The target is a ribosomal subunit interface protein from bacteria, or possibly one domain of it, belonging to a family known for binding ribosomes. Its sequence is as follows.

Target: MQVQINTDKNIKGGVPLSNHVQALLETRLHRYRDRLTRIEAHLSDENGHKSGSGGDDKRCVMEARPRGLHPLAVTHVAGNLDQALTGACEKLERLLESTLSQLDDPRGKPLENFD

The site under study is a face built from strands, a neighboring helix and the loop between two strands. The strands supply Val61, Glu63, Ala73 and Thr75, the helix supplies Lys91 and Leu95, and the loop runs from Pro66 to Pro71. It is a mixed surface: greasy patches at Val61, Leu69, Ala73 and Leu95 sit among charged residues such as Arg59, Glu63, Arg65 and Lys91.

The binder is an antibody Fv with a heavy chain (HC) and a light chain (LC), each numbered sequentially from its own first residue.

Starting design: VH: QVQLVQSGAEVKKPGSSVKVSCKASGGTLSRYYMGWVRQAPGQGLEWVGSVFVEINKANYARKFQGRVTITADKSSNIAYMELTSLRFEDTAVYYCARGLPRTLDDDAYRLYYGYGVWGQGTTVTVSS VL: QSALTQPPSASGSPGQSVTISCTGTYNDVRDLNYVSWYQQHAGKVPKLMIFEVSKRPSGVPDRFSGSKSGNTASLTVSGLQAEDEADYYCSSYAAGTDTYVFGGGTKLTVL

Modelled complex:
């Protein structure tokens, strides 16, 4: 499972941030590591609330590539980067569980096309 | 009901560039792939590339890699395709198209390439 | 060479069924899990008829059906009508390259 991190111009990236995101994804999505080829995390500052600091202005979009399927995406907005990342990761975990459980459903349908 | 309206026909010389716009009305481009598909006279459909509008990230067919740039502005609901170093064989109708609807919710969705809504097409003619 | 192969033409008489094939020739499109079919009348924009192998968008008649077996997807048009005369394209997502591919097209003639 490959992990890629991208930031917009309003967020200072670097090795510490990239290492943190990679560790989070590898820990939280460990059970899917053989079902995914790639995850991309895109972090942005949504040019948030003008009147103060306290709005939800940090955005995380995660795009996951399950083997042989169309990409999946999640979006989460929060007051800081860590909350945006964690929230997006939780949404992605739920989306992967629901998507992959449908493919593994044994209800009378053979999985002949699922390799 | 979303509609896609493209910019007008273009006549270009070899070696020049063209930029085609695609504006959505009656619906959003956010959380969709927007694709560009061309059709040369008397020929079939050819996928040029797509952009994930939410983050403005594009993928291209190998033959166009290095010559094409596909972008989107989600706030204005416009997608763009720019093709550089034009050749005679780039003469075609260029369509924009929006990917299929999401299957879950606004914050967790599948990204479909299958194109349910098409623009009217933009004829690009490369002629000396 | 297209990664999806279609016959260049097909024909049938009104009321008959016609099946158009689409065969994946490269490994990254061979599974055909996300085949779509498009109809294009002369001088018109393409219209999506089938997606995800066998699903019909709202407004597409149920006489259009899709299926797959092995590395071949099929579009079947039953109860053929004169208005079904058009070009038909299959397409697939290629997960290995994260790209989209069209077949070469099939001209369906209604006799």
């Amino acid at each position: 499972m490959q992990v890629q991190i991208n930031t917009d111009k309003n967020i200072k990236g670097g090795v510490p941030l990239s290492n943190h995101v990679q560790a989070l994804l590898e820990t939280r999505l460990h059970r899917y590591r053989d079902r995914l080829t790639r995850i991309e995390a895109h972090l942005s500052d949504e040019n948030g609330h003008k009147s103060g600091s306290g709005g939800d202005d940090k955005r995380c979009v995660m795009e996951a590539r399950p083997r042989g399927l169309h990409p999946l995406a999640v979006t989460h907005v929060a007051g800081n980067l860590d909350q945006a990342l964690t929230g997006a990761c939780e949404k992605l975990e739920r989306l992967l569980e629901s998507t992959l459980s449908q493919l593994d459903d044994p209800r009378g349908k053979p999985l002949e096309n699922f390799d | 009901q979303v509609q896609l309206v493209q910019s007008g026909a273009e006549v270009k010389k070899p070696g020049s560039s063209v930029k085609v716009s695609c504006k959505a009305s009656g619906g959003t481009l956010s959380r969709y792939y927007m694709g560009w598909v061309r059709q040369a006279p008397g020929q079939g459909l050819e996928w040029v590339g797509s952009v994930f509008v939410e983050i403005n990230k594009a993928n291209y067919a190998r033959k166009f890699q290095g010559r094409v740039t596909i972008t989107a502005d989600k706030s204005s609901n416009i997608a763009y395709m720019e093709l550089t170093s034009l050749r005679f064989e780039d003469t075609a109708v260029y369509y924009c198209a929006r990917g299929l609807p999401r299957t879950l919710d606004d914050d967790a969705y599948r990204l479909y390439y299958g194109y349910g809504v098409w623009g009217q097409g933009t004829t690009v003619t490369v002629s000396s | 060479q297209s990664a999806l192969t279609q016959p260049p033409s097909a024909s049938g008489s009104p009321g008959q069924s016609v099946t158009i094939s689409c065969t994946g020739t490269y490994n990254d499109v061979r599974d055909l899990n996300y085949v779509s079919w498009y109809q294009q009348h002369a001088g018109k924009v393409p219209k999506l008829m089938i997606f995800e192998v066998s699903k019909r968008p709202s407004g597409v008649p149920d006489r259009f059906s899709g299926s797959k077996s092995g590395n071949t997807a099929s579009l079947t048009v039953s109860g053929l009508q004169a208005e079904d005369e058009a070009d038909y394209y299959c397409s697939s997502y290629a997960a290995g390259t994260d790209t989209y591919v069209f077949g070469g097209g099939t001209k369906l003639t209604v006799l």

Every structure and every binding outcome described here was computed by a model; none was measured. In the starting model, the long third loop of HC did much of the work. HC Tyr109 and HC Leu111 paired through their backbones with target Ala73 and Pro71, and HC Asp107 did the same with Thr75 while its side chain formed a salt bridge with Lys91. HC Tyr33 hydrogen-bonded to Glu63, and HC Phe52 lay against Val61, Glu63 and Ala73. On the other side, LC Tyr34 and LC Tyr93 covered Leu69 and His70, and LC Asp98 formed a salt bridge with Arg65.

The first variant carried one light-chain mutation, LC D98N. It was expected to help, and by a large margin, so it became the parent sequence. LC Asp98 sits in the third light-chain loop, where its salt bridge with target Arg65 gave way to uncharged contact between Asn98 and the same arginine. Losing a salt bridge does not obviously explain a gain; perhaps the negative charge cost more at this spot than the bridge repaid.

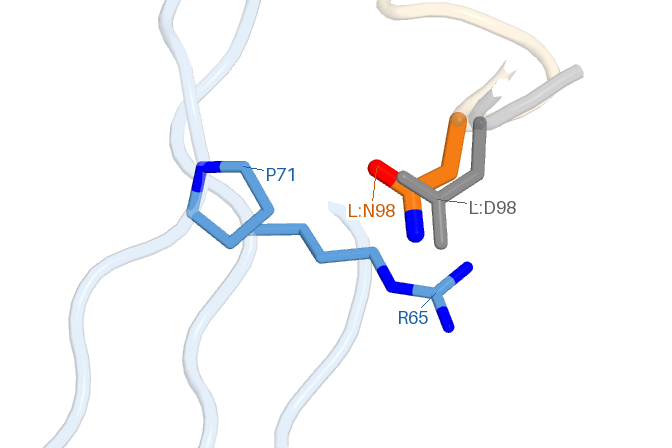
Close-up of LC D98N, with the old side chain in gray, the new one in orange and target residues Arg65 and Pro71 in blue. Throughout, dashed lines are the polar contacts of just the one model drawn; the description keeps to bonds found in a majority of the models.

The next variant was HC Y109D, in the middle of the third heavy-chain loop. This mutation was expected to hurt badly, and the parent sequence stayed as it was. Tyr109 had rested against target Ala73 and paired with it through the backbone. Asp109 still touched Ala73, along with Val74, and hydrogen-bonded to Thr75, but the backbone pairing was gone and the whole pose shifted. HC Asp107 lost its own backbone pairing with Thr75, and HC Arg110 lost its contact with Leu72. A small, charged side chain was probably a poor replacement for a large aromatic one beside an alanine.

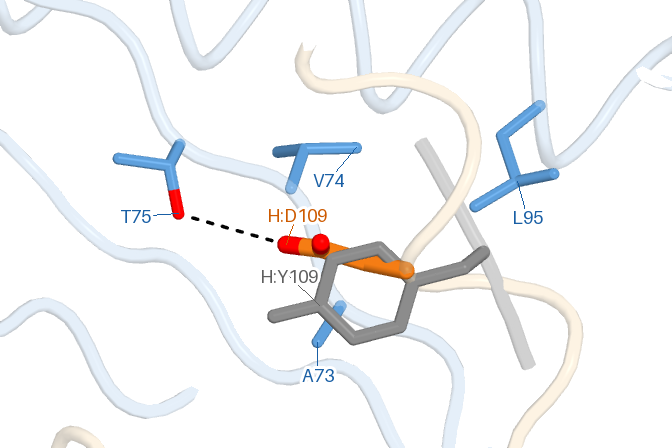
Close-up of HC Y109D, with target residues Ala73, Val74, Thr75 and Leu95.

HC P101I + LC N33K came next, pairing a mutation in the third heavy-chain loop with one in the first light-chain loop. Together they were expected to help, by a plain margin, and both were carried forward. The direct contacts explain little of this. HC Pro101 had only grazed target Asp115, and Ile101 held no steady contact at all. LC Asn33 had been idle, and Lys33 merely brushed Gly68 and Leu69. Elsewhere, HC Asp107 gained contact with Thr75 while HC Leu111 lost its contact with Pro71. The two mutations were not tested apart, so neither can claim the gain.

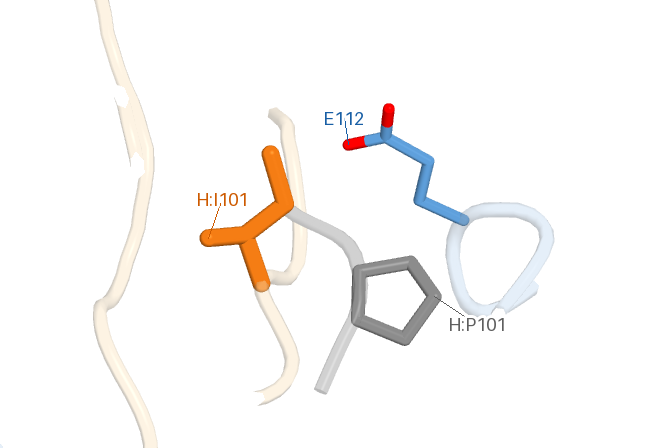
Close-up of HC P101I, the old binder laid onto the new pose, with target residue Glu112.

Two more mutations in the third heavy-chain loop made up the variant HC D107T + HC Y112S. It was expected neither to help nor to hurt, and the parent sequence was kept. Thr107 held on to the backbone pairing with target Thr75 and still touched Lys91, with a hydrogen bond where Asp107 had made a salt bridge. HC Tyr112 had rested against His70, which Ser112 hardly reached. A polar, uncharged side chain may thus have been an adequate partner for Lys91, though the joint test cannot rule out two effects that cancelled.

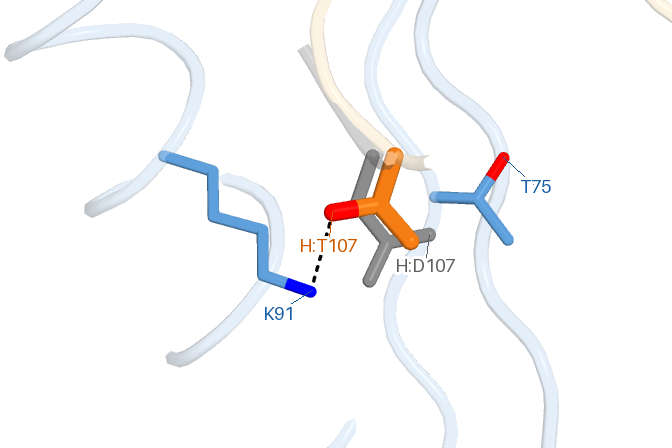
Close-up of HC D107T, with target residues Thr75 and Lys91.

In the third light-chain loop, LC Y93H was tried alone. The mutation was expected to hurt, by a plain margin, and was dropped. Tyr93 had covered target Leu69 and His70; His93 held no steady contact with the target. There was some compensation nearby, as the side chain of LC Tyr34 hydrogen-bonded to the backbone of Leu69 and HC Leu111 and HC Tyr113 met Pro71. But HC Phe52 lost Ala73 and LC Ala95 lost Gly68. The smaller, more polar ring probably could not replace the contact surface of tyrosine.

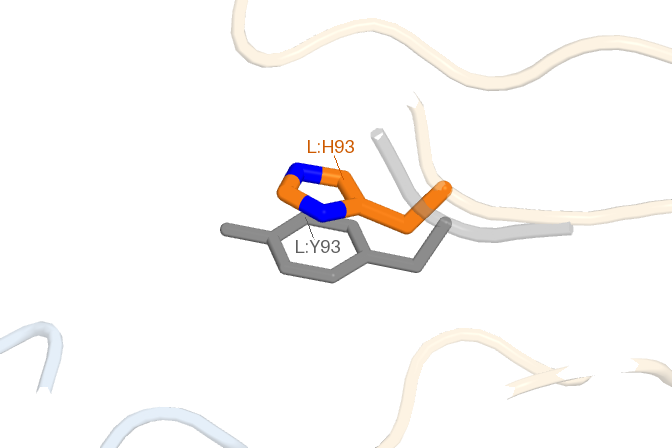
Close-up of LC Y93H, the old binder laid onto the new pose; no target residue lies close enough to be drawn.

The variant HC Y32H + LC A95P joined the first heavy-chain loop to the third light-chain loop. No real change was expected from it, and the parent sequence stood. HC Tyr32 had no steady target contact at this stage, whereas His32 settled against Asp115. LC Pro95 touched Gly68 just as Ala95 had. The light-chain swap was modest in size and kept its contact, while the new one at Asp115 brought no visible net benefit.

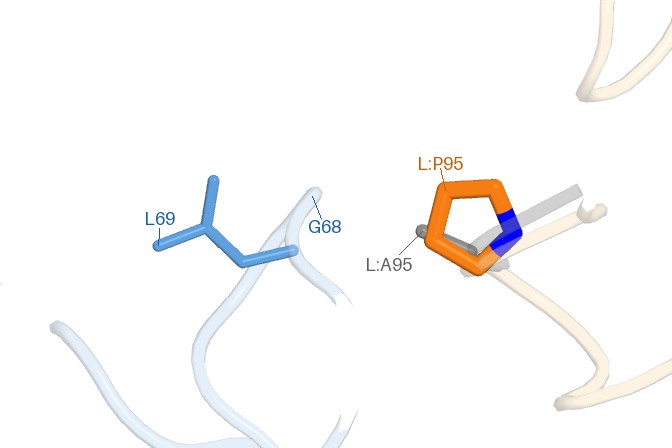
Close-up of LC A95P, with target residues Gly68 and Leu69.

HC Y113I + LC A95W returned to that light-chain position with a much larger side chain and added a mutation late in the third heavy-chain loop. This pair was expected to help, by a plain margin, and became the parent sequence. HC Tyr113 had only skimmed His70, while Ile113 sat against both His70 and Phe114. LC Ala95 had touched Gly68 alone; Trp95 reached Thr37 and Arg67 as well. HC Tyr33 also moved its contact from Pro71 to Glu63, and HC Leu111 regained Pro71. Greater nonpolar contact at both places is a likely reason, but the credit cannot be divided.

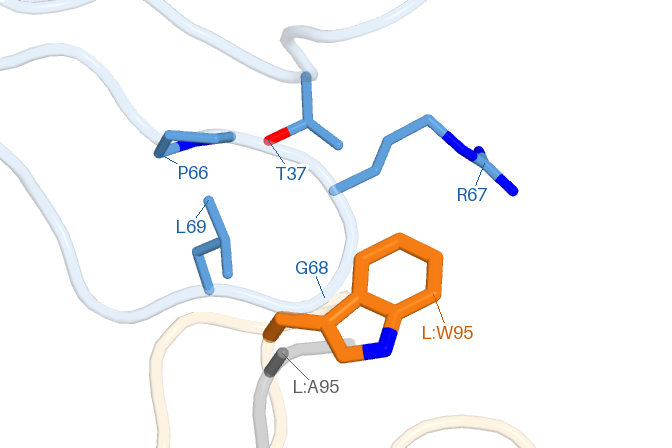
Close-up of LC A95W, with target residues Thr37, Pro66, Arg67, Gly68 and Leu69.

HC L100T + HC L104V trimmed two leucines in the third heavy-chain loop. The variant was expected to perform about as well as the parent sequence, which was retained. Thr100 brushed target Asp115 as weakly as Leu100 had, and Val104 kept its place against Leu95. Some neighboring contacts disappeared, including the hydrogen bond from LC Tyr100 to His70. Valine is smaller but still nonpolar, which probably sufficed beside Leu95.

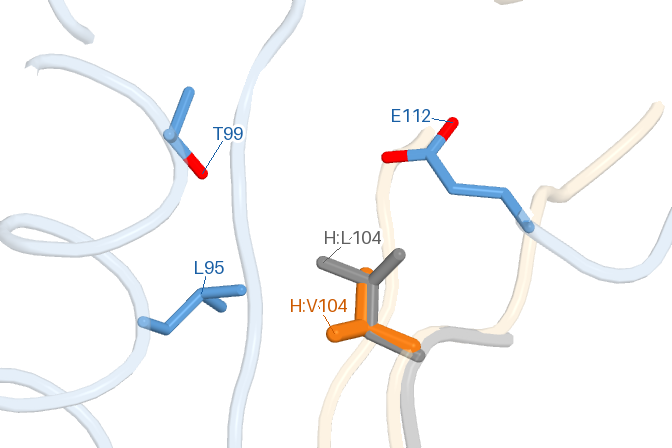
Close-up of HC L104V, with target residues Leu95, Thr99 and Glu112.

LC N98D then put aspartate back at light-chain position 98, this time in the newer parent sequence. The mutation was expected to hurt badly and was rejected. Asp98 kept the contact with target Arg65 and regained the salt bridge, yet HC Tyr33 lost its contact with Glu63 and HC Tyr112 lost the hydrogen bond its backbone made to His70. This mirrors the earlier exchange at the same position, and again suggests that the negative charge cost more than its bridge returned.

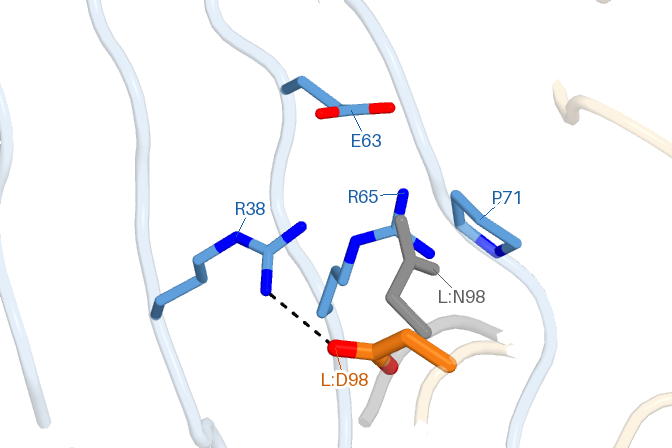
Close-up of LC N98D, with target residues Arg38, Glu63, Arg65 and Pro71.

The variant HC I113L + LC Y93E altered both sides of the His70 region. It was expected to hurt badly, leaving the parent sequence unchanged. HC Ile113 had touched target His70 and Phe114, but Leu113 held neither. LC Tyr93 had covered Leu69, His70 and Pro71; Glu93 kept only a hydrogen bond to His70. HC Tyr112 lost its contacts with His70 and Pro71 too. Exchanging an aromatic ring for a charged chain on this largely nonpolar patch was probably unfavorable, although the share due to Leu113 is unknown.

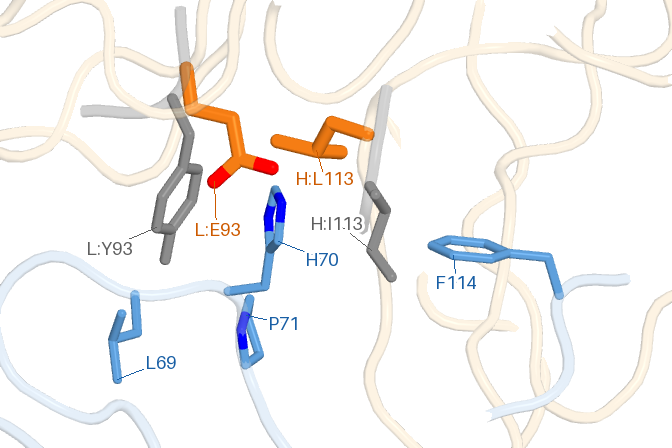
Close-up of LC Y93E and HC I113L, with target residues Leu69, His70, Pro71 and Phe114.

HC F52N + HC I101V combined the second and third heavy-chain loops. It was expected to hurt, by a plain margin, and went no further. HC Phe52 had lain against target Glu63 and Ala73; Asn52 hydrogen-bonded to Glu63 but lost Ala73. HC Ile101, which in this parent sequence paired with Asp115 through the backbone and also rested against it, kept only the pairing as Val101. Losing nonpolar contact at Ala73 may have contributed, but the pair was not separated.

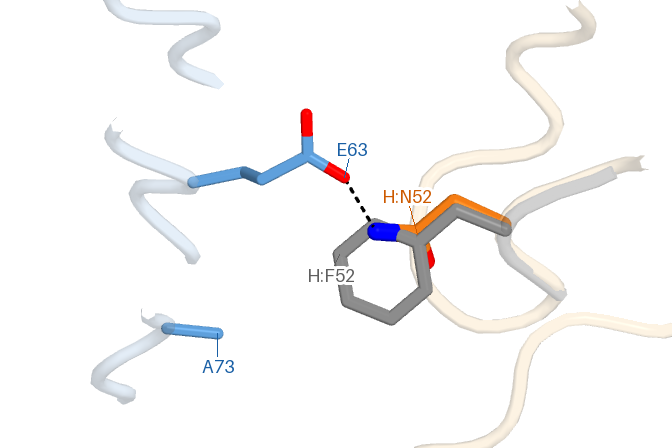
Close-up of HC F52N, with target residues Glu63 and Ala73.

HC I101T tested position 101 alone. It was expected to make next to no difference, so the parent sequence remained. Thr101 lost both the backbone pairing and the side-chain contact with target Asp115, while HC Arg110 gained contact with His70. Whatever Ile101 did at Asp115 evidently counted for little in the prediction.

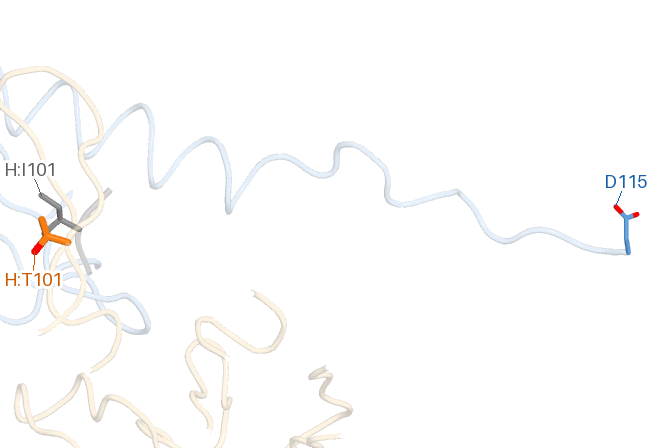
Close-up of HC I101T, with target residue Asp115.

The variant HC Y32D + HC D107S touched the first and third heavy-chain loops. It was expected to hurt badly and was set aside. HC Tyr32, by now hydrogen-bonded to target Asp115 and resting against it, became an aspartate with no steady contact. Ser107 kept the backbone pairing with Thr75 and a hydrogen bond to Lys91, though not the salt bridge. A negative charge facing Asp115 is a plausible cause, but the joint test leaves this open.

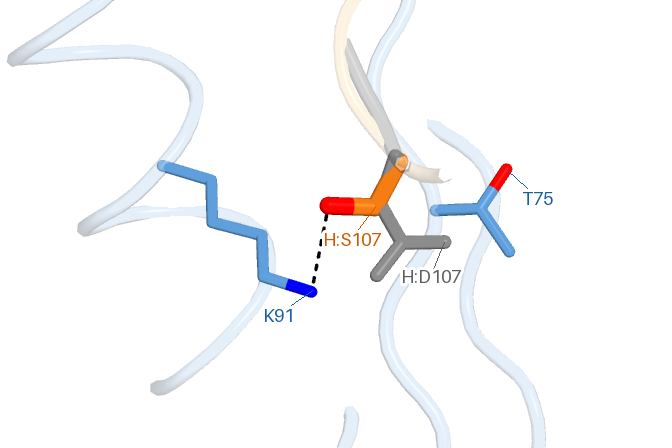
Close-up of HC D107S, with target residues Thr75 and Lys91.

HC Y33D changed a central residue of the first heavy-chain loop. The mutation was expected to hurt badly, and the parent sequence held. HC Tyr33 had hydrogen-bonded to target Glu63 and rested against it. With Asp33 the model no longer settled on a trustworthy placement, so there are no new contacts to interpret. Repulsion between two negative side chains is the likeliest reason.

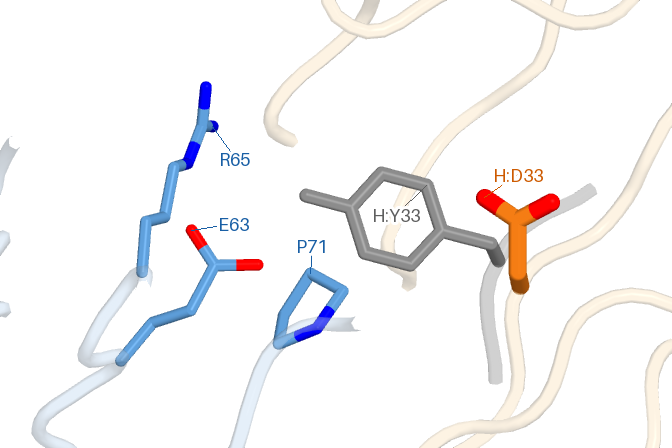
Close-up of HC Y33D, with target residues Glu63, Arg65 and Pro71.

The best design overall was therefore the parent sequence that carried LC D98N, HC P101I, LC N33K, HC Y113I and LC A95W. It was expected to bind far better than the starting design, with a confidently modelled interface.

Final design: VH: QVQLVQSGAEVKKPGSSVKVSCKASGGTLSRYYMGWVRQAPGQGLEWVGSVFVEINKANYARKFQGRVTITADKSSNIAYMELTSLRFEDTAVYYCARGLIRTLDDDAYRLYIGYGVWGQGTTVTVSS VL: QSALTQPPSASGSPGQSVTISCTGTYNDVRDLKYVSWYQQHAGKVPKLMIFEVSKRPSGVPDRFSGSKSGNTASLTVSGLQAEDEADYYCSSYAWGTNTYVFGGGTKLTVL

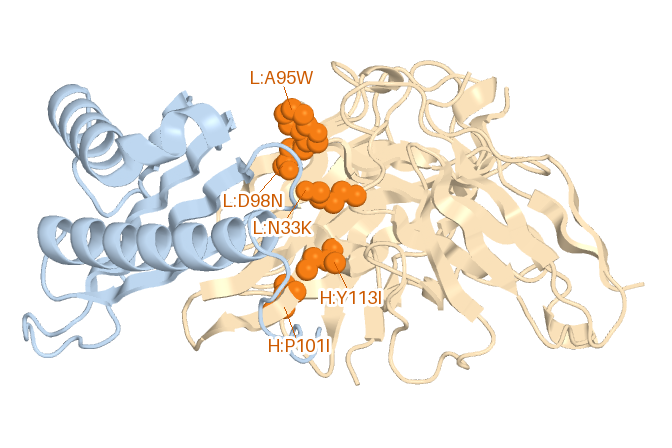
The whole final complex, target in pale blue and binder in pale orange, with the side chains that differ from the start shown as orange spheres.

For this target, the predictions favored aromatic side chains at the core of the interface. HC Tyr33 beside Glu63, HC Tyr109 beside Ala73 and LC Tyr93 over Leu69, His70 and Pro71 are best kept: aspartate at either heavy-chain position was predicted to be very costly, and histidine at LC 93 was also unfavorable. HC Phe52 against Ala73 probably belongs with them, though its replacement was tested only in company. LC 98 favored a neutral asparagine beside Arg65, since aspartate did far worse in both comparisons despite its salt bridge. Large nonpolar side chains at LC 95 and HC 113 looked promising, but tryptophan and isoleucine arrived together. HC 107 needs a partner for Lys91, and threonine seemed adequate in its joint test. HC 104 seemed to need only a nonpolar side chain, and HC 101 tolerated threonine. What to avoid above all is new negative charge near Glu63 or Ala73 and, with less certainty, near Asp115 or the Leu69 to Pro71 patch. A new salt bridge or hydrogen bond was no guarantee of a better prediction.